# Fitting an antibody to a charged face of urease subunit beta

A protein surface that mixes acidic and basic side chains with exposed backbone poses an awkward chemical problem. Its polar groups are already satisfied by water, and a binder must replace the water it displaces with well-placed partners. The site on urease subunit beta considered here was such a surface, and the binder was an antibody Fv. All structures and effects on binding were computed, and none was tested by experiment.

Target sequence: MIPGEYVLKKEPILCNQNKQTIKIRVLNRGDRPVQVGSHFHFFEVNQSLQFHREKAFGMRLNIPAGTAVRFEPGDAKEVEIIPFSGERKVYGLNNVTNGSVEMGKRK

Starting Fv: VH: QVQLVQSGAEVKKPGASVKVSCKASGYTFTDYAIHWVRQAPGQGLEWMGRIYPDDGETKYAPRLQDRVTMTRDTSTSTVYMELSSLRSEDTAVYYCARLRIIGFSYWGQGTTVTVSS VL: DVVMTQSPLSLPVTLGQPASISCKSSQSLLDDLGDNFLNWFQQRPGQSPRRLIYEASKLASGVPDRFSGSGSGTDFTLKISRVEAEDVGVYYCMQQLHFPPTFGQGTRLEIK

Modelled complex:
Amino acid sequence: MIPGEYVLKKEPILCNQNKQTIKIRVLNRGDRPVQVGSHFHFFEVNQSLQFHREKAFGMRLNIPAGTAVRFEPGDAKEVEIIPFSGERKVYGLNNVTNGSVEMGKRK
Amino acid sequence: QVQLVQSGAEVKKPGASVKVSCKASGYTFTDYAIHWVRQAPGQGLEWMGRIYPDDGETKYAPRLQDRVTMTRDTSTSTVYMELSSLRSEDTAVYYCARLRIIGFSYWGQGTTVTVSS
Amino acid sequence: DVVMTQSPLSLPVTLGQPASISCKSSQSLLDDLGDNFLNWFQQRPGQSPRRLIYEASKLASGVPDRFSGSGSGTDFTLKISRVEAEDVGVYYCMQQLHFPPTFGQGTRLEIK
């Protein structure tokens, strides 16, 4: 694969996709609360959160900046996610984005 | 051990309001939603709504949304359900419950509300 | 609202015999990820309800393994392999996928 060339040719298409929001249902199968901040890459949220994770690639919560959503243990919420502005696709990222809130961080 | 302890029985006239309390203990109060479910005499169960105690966000059954209000007091780990404009068909046992989508459920002992015409 | 229909509404059973209760929903309870959001509750005489089964077939903590649940989509079954005296009560199915959550009308299990 030629690094970078493929992505550059796709940039205008990615920009056009930034306007669409989607709603997803998120179940926390863990035993601890998980809090996700407004700018966290939703694809990379705590693995205890069950949802169509593939749909969250390049997406964040559609909530006011500096706020967060809390996912109670053993319960579900419907949330709205929105594409990041610009290109934010993950190239080999695993857990480098730190926005997953484990056990009691809200407190 | 998780406990939900409710306030005592109420007798009300049509048109009045009732406020039932539910005190939680044995867990972190703000971590879990509290649901309200009622059961008319000899009848089945009806979901009324739920509250998230951390921020107070509520969701109510559409049939009741104009008459029901749920609040909480985090300092006492207590949830309240208030039903206004009472009618005889509101006569029921009212339960609070920690009722997650998965796992075990915990229920209060129930509060009998009688609305006599 | 999603209508939950149970059958039978009354179920007399001899001690030690199996029991089976049907629940049908007016809409599918299978979500996009393949989980069924169907619960079974037991209410013993004079007591609050308790959950027996969640996600159609998963046993809640502390529930005896003589209880089991099965089914998917719109058709669900609760089974008791050997009925004991403590199983007397009313059993409710409940869906928790579509807003608002709704219960079946209940099945009264009695020892004959």

Residues are numbered sequentially along each chain, without an antibody numbering scheme. In the starting model, heavy-chain Asp31 and Asp54 formed salt bridges with target Arg70, while CDR-H3 lay against target Gly74. Light-chain Asp35 and Glu55 paired with target Arg29, and light-chain Leu33 rested on target Gln50, Phe51 and His52. A script chose the substitutions, and each design was built on and compared with the best so far, called the incumbent.

## CDR-H1 and target Arg70

Heavy-chain T30D left predicted binding about the same and was not kept. Both threonine and aspartate at this CDR-H1 position hydrogen-bonded to target Arg70 through the backbone, which probably explains why the side chain mattered little.

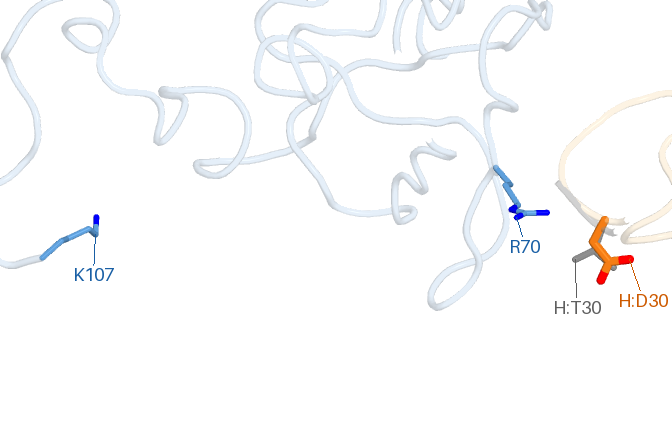
Heavy-chain T30D is shown with the old side chain in gray, the new one in orange, and target Arg70 and Lys107 in blue. Here and below, any dashes link polar atoms that lie close in one sampled model; only those that persist from model to model count as bonds in the text.

Next door, heavy-chain D31H brought a slight predicted loss. Histidine still touched target Pro33 and found a hydrogen bond to target Lys105, but the salt bridge to target Arg70 disappeared, as did the bond from heavy-chain Thr30. The new contacts apparently fell just short of replacing the old.

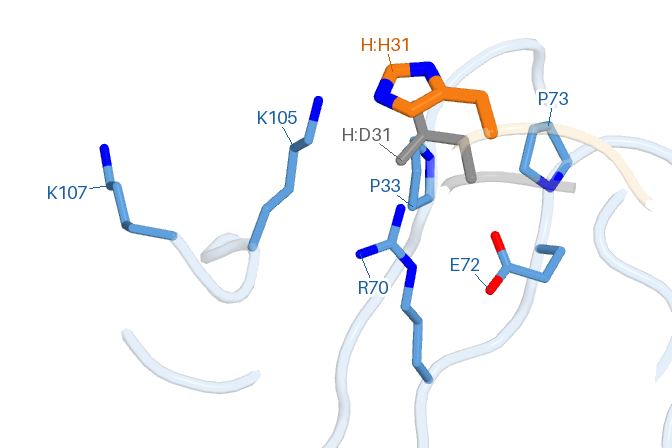
Heavy-chain D31H is shown with target Pro33, Arg70 and Lys105.

## The heavy-chain loops and CDR-L1

The design with heavy-chain Y52K + L99K and light-chain F37W was predicted to bind far worse. In the incumbent, heavy-chain Tyr52 lay against target Glu72 and Lys77, light-chain Phe37 met target Arg25, and heavy-chain Leu99 had no consistent partner. The altered Fv could not be placed reliably on the target, so contacts could not identify the cause.

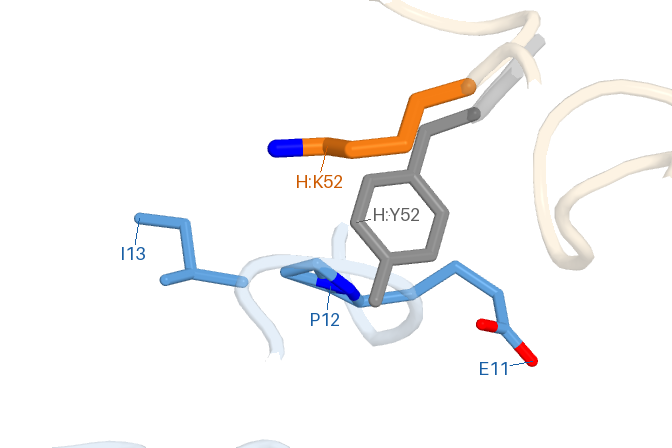
Heavy-chain Y52K is shown with target Glu11, Pro12 and Ile13, with the earlier binder superposed on the new pose.

Heavy-chain I102T + light-chain D32E came out about level by the score, leaving the starting Fv as incumbent. In CDR-H3, threonine touched target Leu27 where isoleucine had touched Arg29 and Gly74. In CDR-L1, the longer glutamate exchanged contact with target His52 for a salt bridge to Lys55. The effects may have been small or may have cancelled.

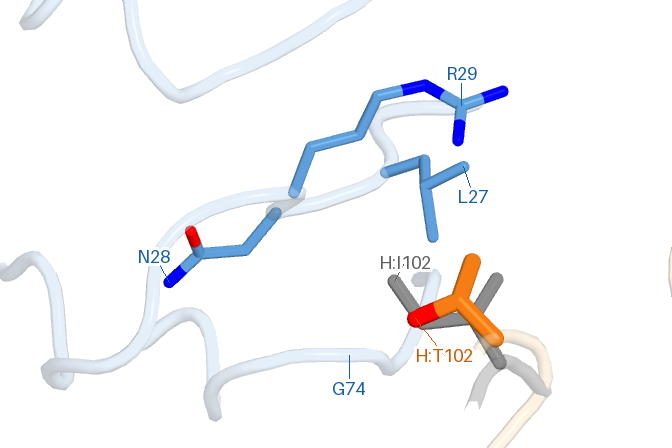
Heavy-chain I102T is shown with target Leu27, Asn28, Arg29 and Gly74.

Heavy-chain D31V + D54Q with light-chain D32N was inferior by the score. The valine lay against target Pro33 and Pro73, the glutamine hydrogen-bonded to target Arg70, and the asparagine contacted target Arg106 in place of His52. Leaving Arg70 without an acidic partner was a plausible cost, although no substitution was tested alone.

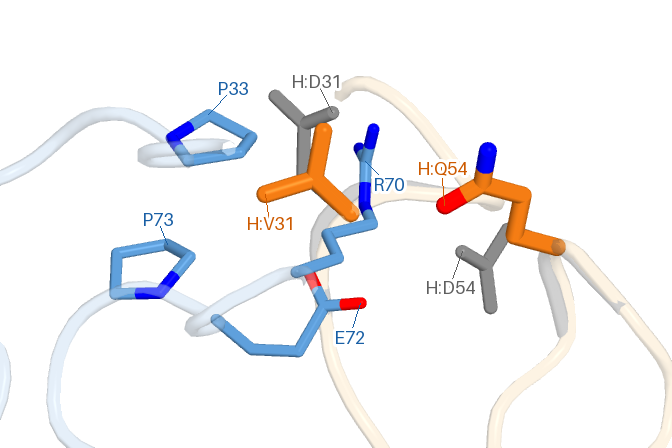
Heavy-chain D31V + D54Q is shown with target Pro33, Arg70 and Pro73, with the earlier binder superposed on the new pose.

Heavy-chain D54Y + light-chain D32E produced a large predicted gain and became the incumbent. In CDR-H2, Tyr54 gave up a salt bridge to lie against target Arg70, which remained paired with heavy-chain Asp31. Aromatic rings suit arginine because they offer a broad surface to its flat, charged end. Light-chain Glu32 reached target Lys55 while keeping contact with His52, and heavy-chain Tyr52 gained a hydrogen bond to target Asp75. The earlier neutral design containing D32E suggested that the tyrosine mattered, but I102T could have masked a benefit there, so the credit belonged to the pair.

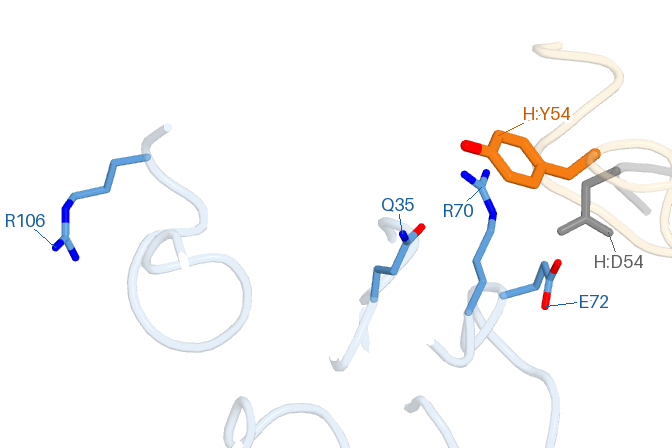
Heavy-chain D54Y is shown with target Gln35, Arg70, Glu72 and Arg106.

## Target Gly74 and the flanking patches

Heavy-chain I102K + light-chain D31Y was far inferior by the score. Heavy-chain Ile102 had fitted against target Gly74 and shared a backbone hydrogen bond with it, whereas light-chain Asp31 had only grazed target Arg25. Either the new charge or the new bulk might have disturbed the fit, but the modelled complex was too uncertain to say.

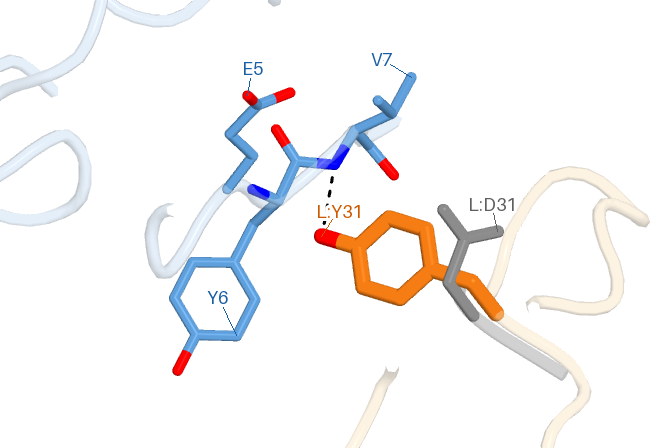
Light-chain D31Y is shown with target Glu5, Tyr6 and Val7, with the earlier binder superposed on the new pose.

With heavy-chain I101E, the Fv was predicted to bind worse. Glutamate preserved the isoleucine's contacts with target Leu27 and Gly74 and added a salt bridge to Arg25. However, heavy-chain Ile102 lost its backbone bond to target Gly74, and light-chain Gln96 lost its bond to target Arg25. The ion pair seemingly did not repay the disturbance and the cost of taking a carboxylate out of water.

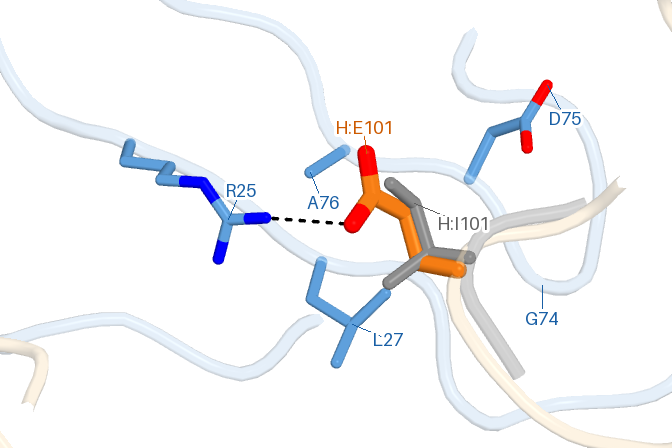
Heavy-chain I101E is shown with target Arg25, Leu27, Gly74 and Asp75.

Combining heavy-chain D31I + Y52K with light-chain L33Q gave a large predicted loss. The isoleucine could not maintain the salt bridge to target Arg70. The lysine gave up the tyrosine's contacts with target Glu72 and Asp75 and brought a positive charge near target Lys77. The glutamine bonded to the backbone of target Phe51 but no longer touched His52. Any of these changes could have contributed.

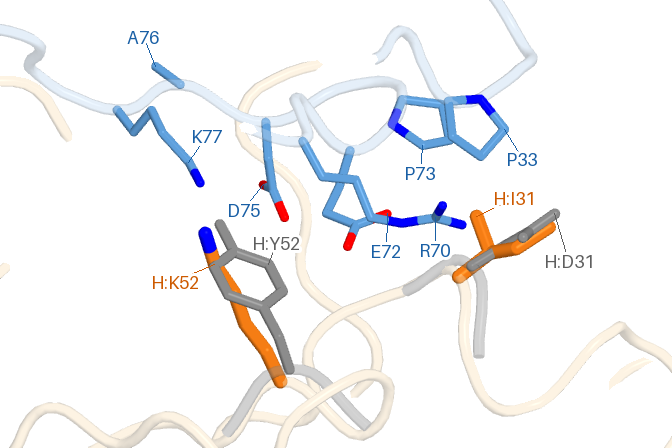
Heavy-chain D31I + Y52K is shown with target Pro33, Arg70, Glu72 and Lys77.

Heavy-chain Y32H + Y52K with light-chain L33I was predicted to bind slightly better, and all three substitutions were carried forward. The histidine still lay on target Pro73, and the isoleucine, like leucine, covered target Gln50, Phe51 and His52. The lysine touched target Glu72, but lacked the tyrosine's bond to Asp75 and again sat near Lys77. These contacts did not explain the gain. The result did show that Y52K, present in two heavy losses, could be tolerated in other company.

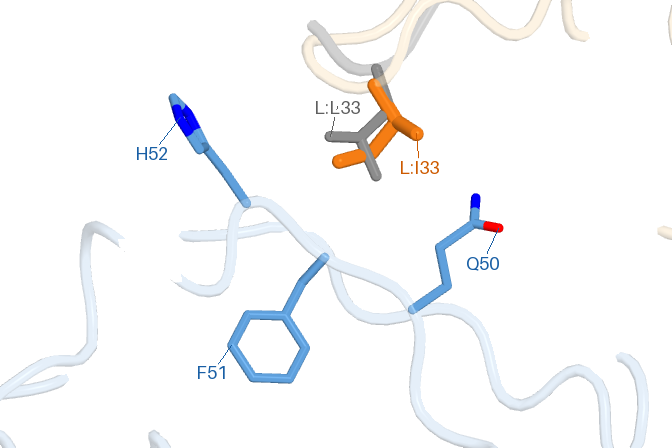
Light-chain L33I is shown with target Gln50, Phe51 and His52.

## CDR-H3 along target Glu72 to Ala76

Heavy-chain R100H + I101D was predicted to bind far worse than the new incumbent. Histidine retained the arginine's contact with target Gly74 and hydrogen-bonded to its backbone. Aspartate, however, merely brushed target Pro73, losing the isoleucine's fit against Leu27 and Asp75 and its backbone bond to Gly74. A short, charged side chain was probably a poor substitute there, though the histidine may have shared the blame.

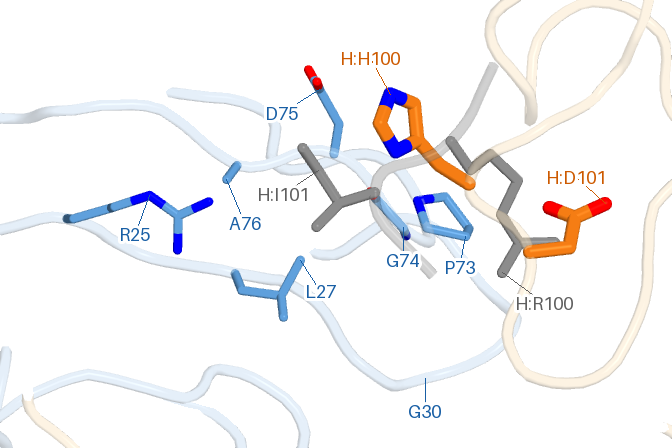
Heavy-chain R100H + I101D is shown with target Leu27, Pro73, Gly74 and Asp75.

Heavy-chain R100K with light-chain K58N + P101Y made no appreciable predicted difference and was set aside. Where arginine had simply touched target Gly74, lysine added salt bridges to target Glu72 and Asp75. Light-chain Asn58 removed a positive charge near target Arg29, and neither proline nor tyrosine at light-chain position 101 made a lasting contact. Against these apparent improvements, light-chain Phe37 lost touch with target Leu27.

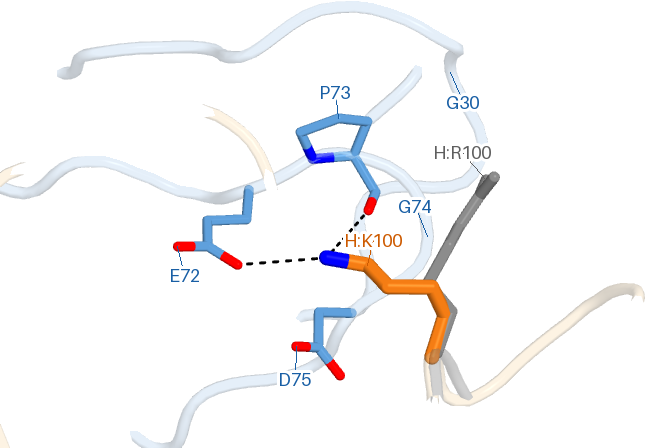
Heavy-chain R100K is shown with target Glu72, Pro73, Gly74 and Asp75.

Heavy-chain I101Q was slightly inferior by the score. Glutamine kept the backbone bond to target Gly74 and hydrogen-bonded to the backbone of Ala76, but lost contact with Leu27. Light-chain Phe37 also came away from target Arg25 and Leu27. Extra hydrogen bonds seemed not quite to replace nonpolar packing.

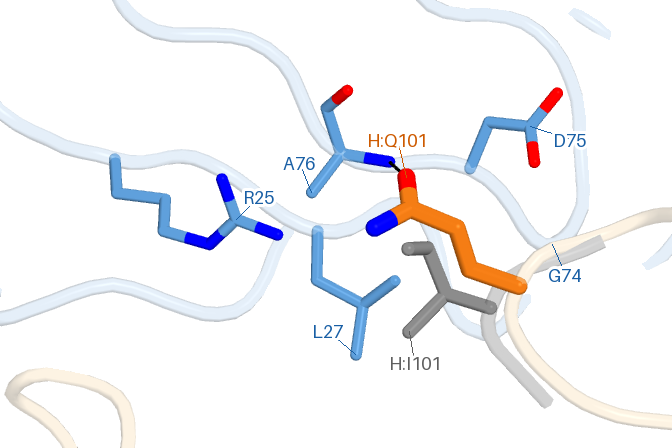
Heavy-chain I101Q is shown with target Arg25, Leu27, Gly74 and Ala76.

On its own, heavy-chain R100K gave a slight predicted gain and became the incumbent. Lysine kept the contact with target Gly74, bridged to Glu72 and Asp75, and hydrogen-bonded to the backbone of Pro73. Since the charge was unchanged, its compact ammonium group probably fitted among these oxygens better than arginine's broad guanidinium. The light-chain pair that accompanied it earlier had apparently offset this small benefit.

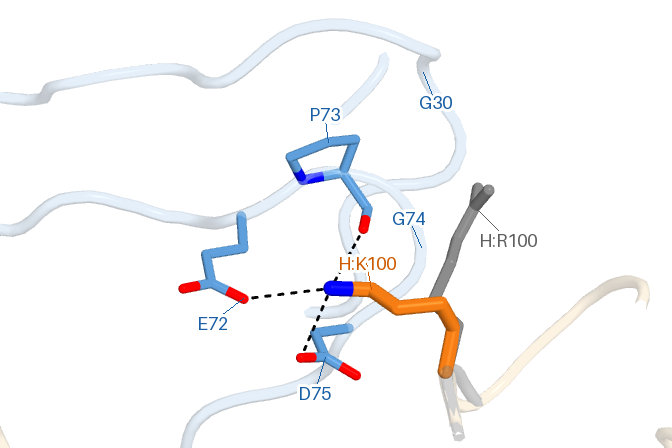
Heavy-chain R100K is shown with target Gly30 and the segment from Glu72 to Asp75.

Heavy-chain L99K + I102T led to a large predicted loss. Leucine had scarcely reached target Asp75, whereas the new lysine bonded to the backbone of target Gly74. Meanwhile, heavy-chain Lys100 lost its contacts with target Glu72, Pro73 and Gly74, and the threonine left target Arg29 and Gly74 for Leu27. Because I102T had appeared in a neutral design and L99K only in large losses, suspicion fell on L99K, although it was never isolated.

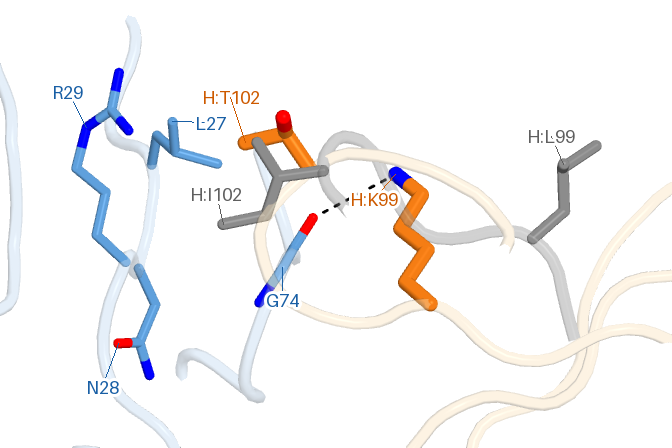
Heavy-chain L99K + I102T is shown with target Leu27, Asn28, Arg29 and Gly74.

The heavy-chain I101G design was predicted to bind worse. Without a side chain, this position lost its packing against target Leu27, Asp75 and Ala76, and its backbone bonded to target Asp31 instead of Gly74. Heavy-chain Lys100 also parted from target Glu72 and Pro73, suggesting that isoleucine had helped to position the loop.

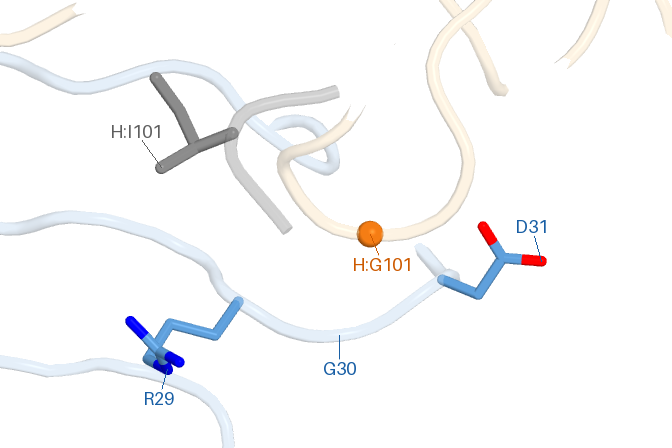
Heavy-chain I101G is shown with target Arg29, Gly30 and Asp31, with the earlier binder superposed on the new pose.

## The whole interface

The best design carried heavy-chain Y32H + Y52K + D54Y + R100K and light-chain D32E + L33I. It was predicted to bind far better than the starting Fv, and its interface was modelled with confidence.

Final Fv: VH: QVQLVQSGAEVKKPGASVKVSCKASGYTFTDHAIHWVRQAPGQGLEWMGRIKPYDGETKYAPRLQDRVTMTRDTSTSTVYMELSSLRSEDTAVYYCARLKIIGFSYWGQGTTVTVSS VL: DVVMTQSPLSLPVTLGQPASISCKSSQSLLDEIGDNFLNWFQQRPGQSPRRLIYEASKLASGVPDRFSGSGSGTDFTLKISRVEAEDVGVYYCMQQLHFPPTFGQGTRLEIK

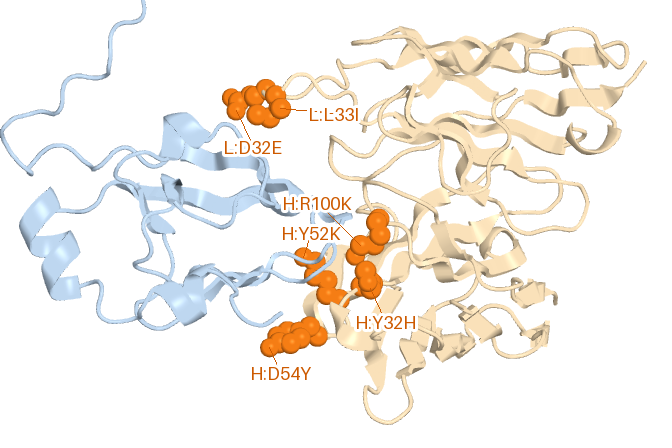
The final complex is shown with the target in pale blue, the binder in pale orange, and side chains that differ from the start as orange spheres.

The predictions favored a CDR-H3 held backbone to backbone against target Gly74. Lysine suited heavy-chain position 100, where it met target Glu72 and Asp75, and isoleucine at heavy-chain position 101 outperformed glutamate, glutamine and glycine. The case for isoleucine at heavy-chain position 102 was less firm.

Around this core, they favored an acid at heavy-chain position 31 and an aromatic ring at 54, both facing target Arg70. The ring arrived together with light-chain Glu32, which was long enough to reach target Lys55. An aliphatic residue at light-chain position 33 covered target Gln50 to His52. Light-chain Phe37 against target Arg25 and Leu27, and light-chain Asp35 and Glu55 against target Arg29, also persisted, although none was tested alone.

The predictions argued against stripping target Arg70 of acidic partners, making heavy-chain position 101 small or polar, and, less certainly, placing lysine at heavy-chain position 99 or 102. A new salt bridge or hydrogen bond offered little predicted benefit when it came at the expense of the fit of CDR-H3.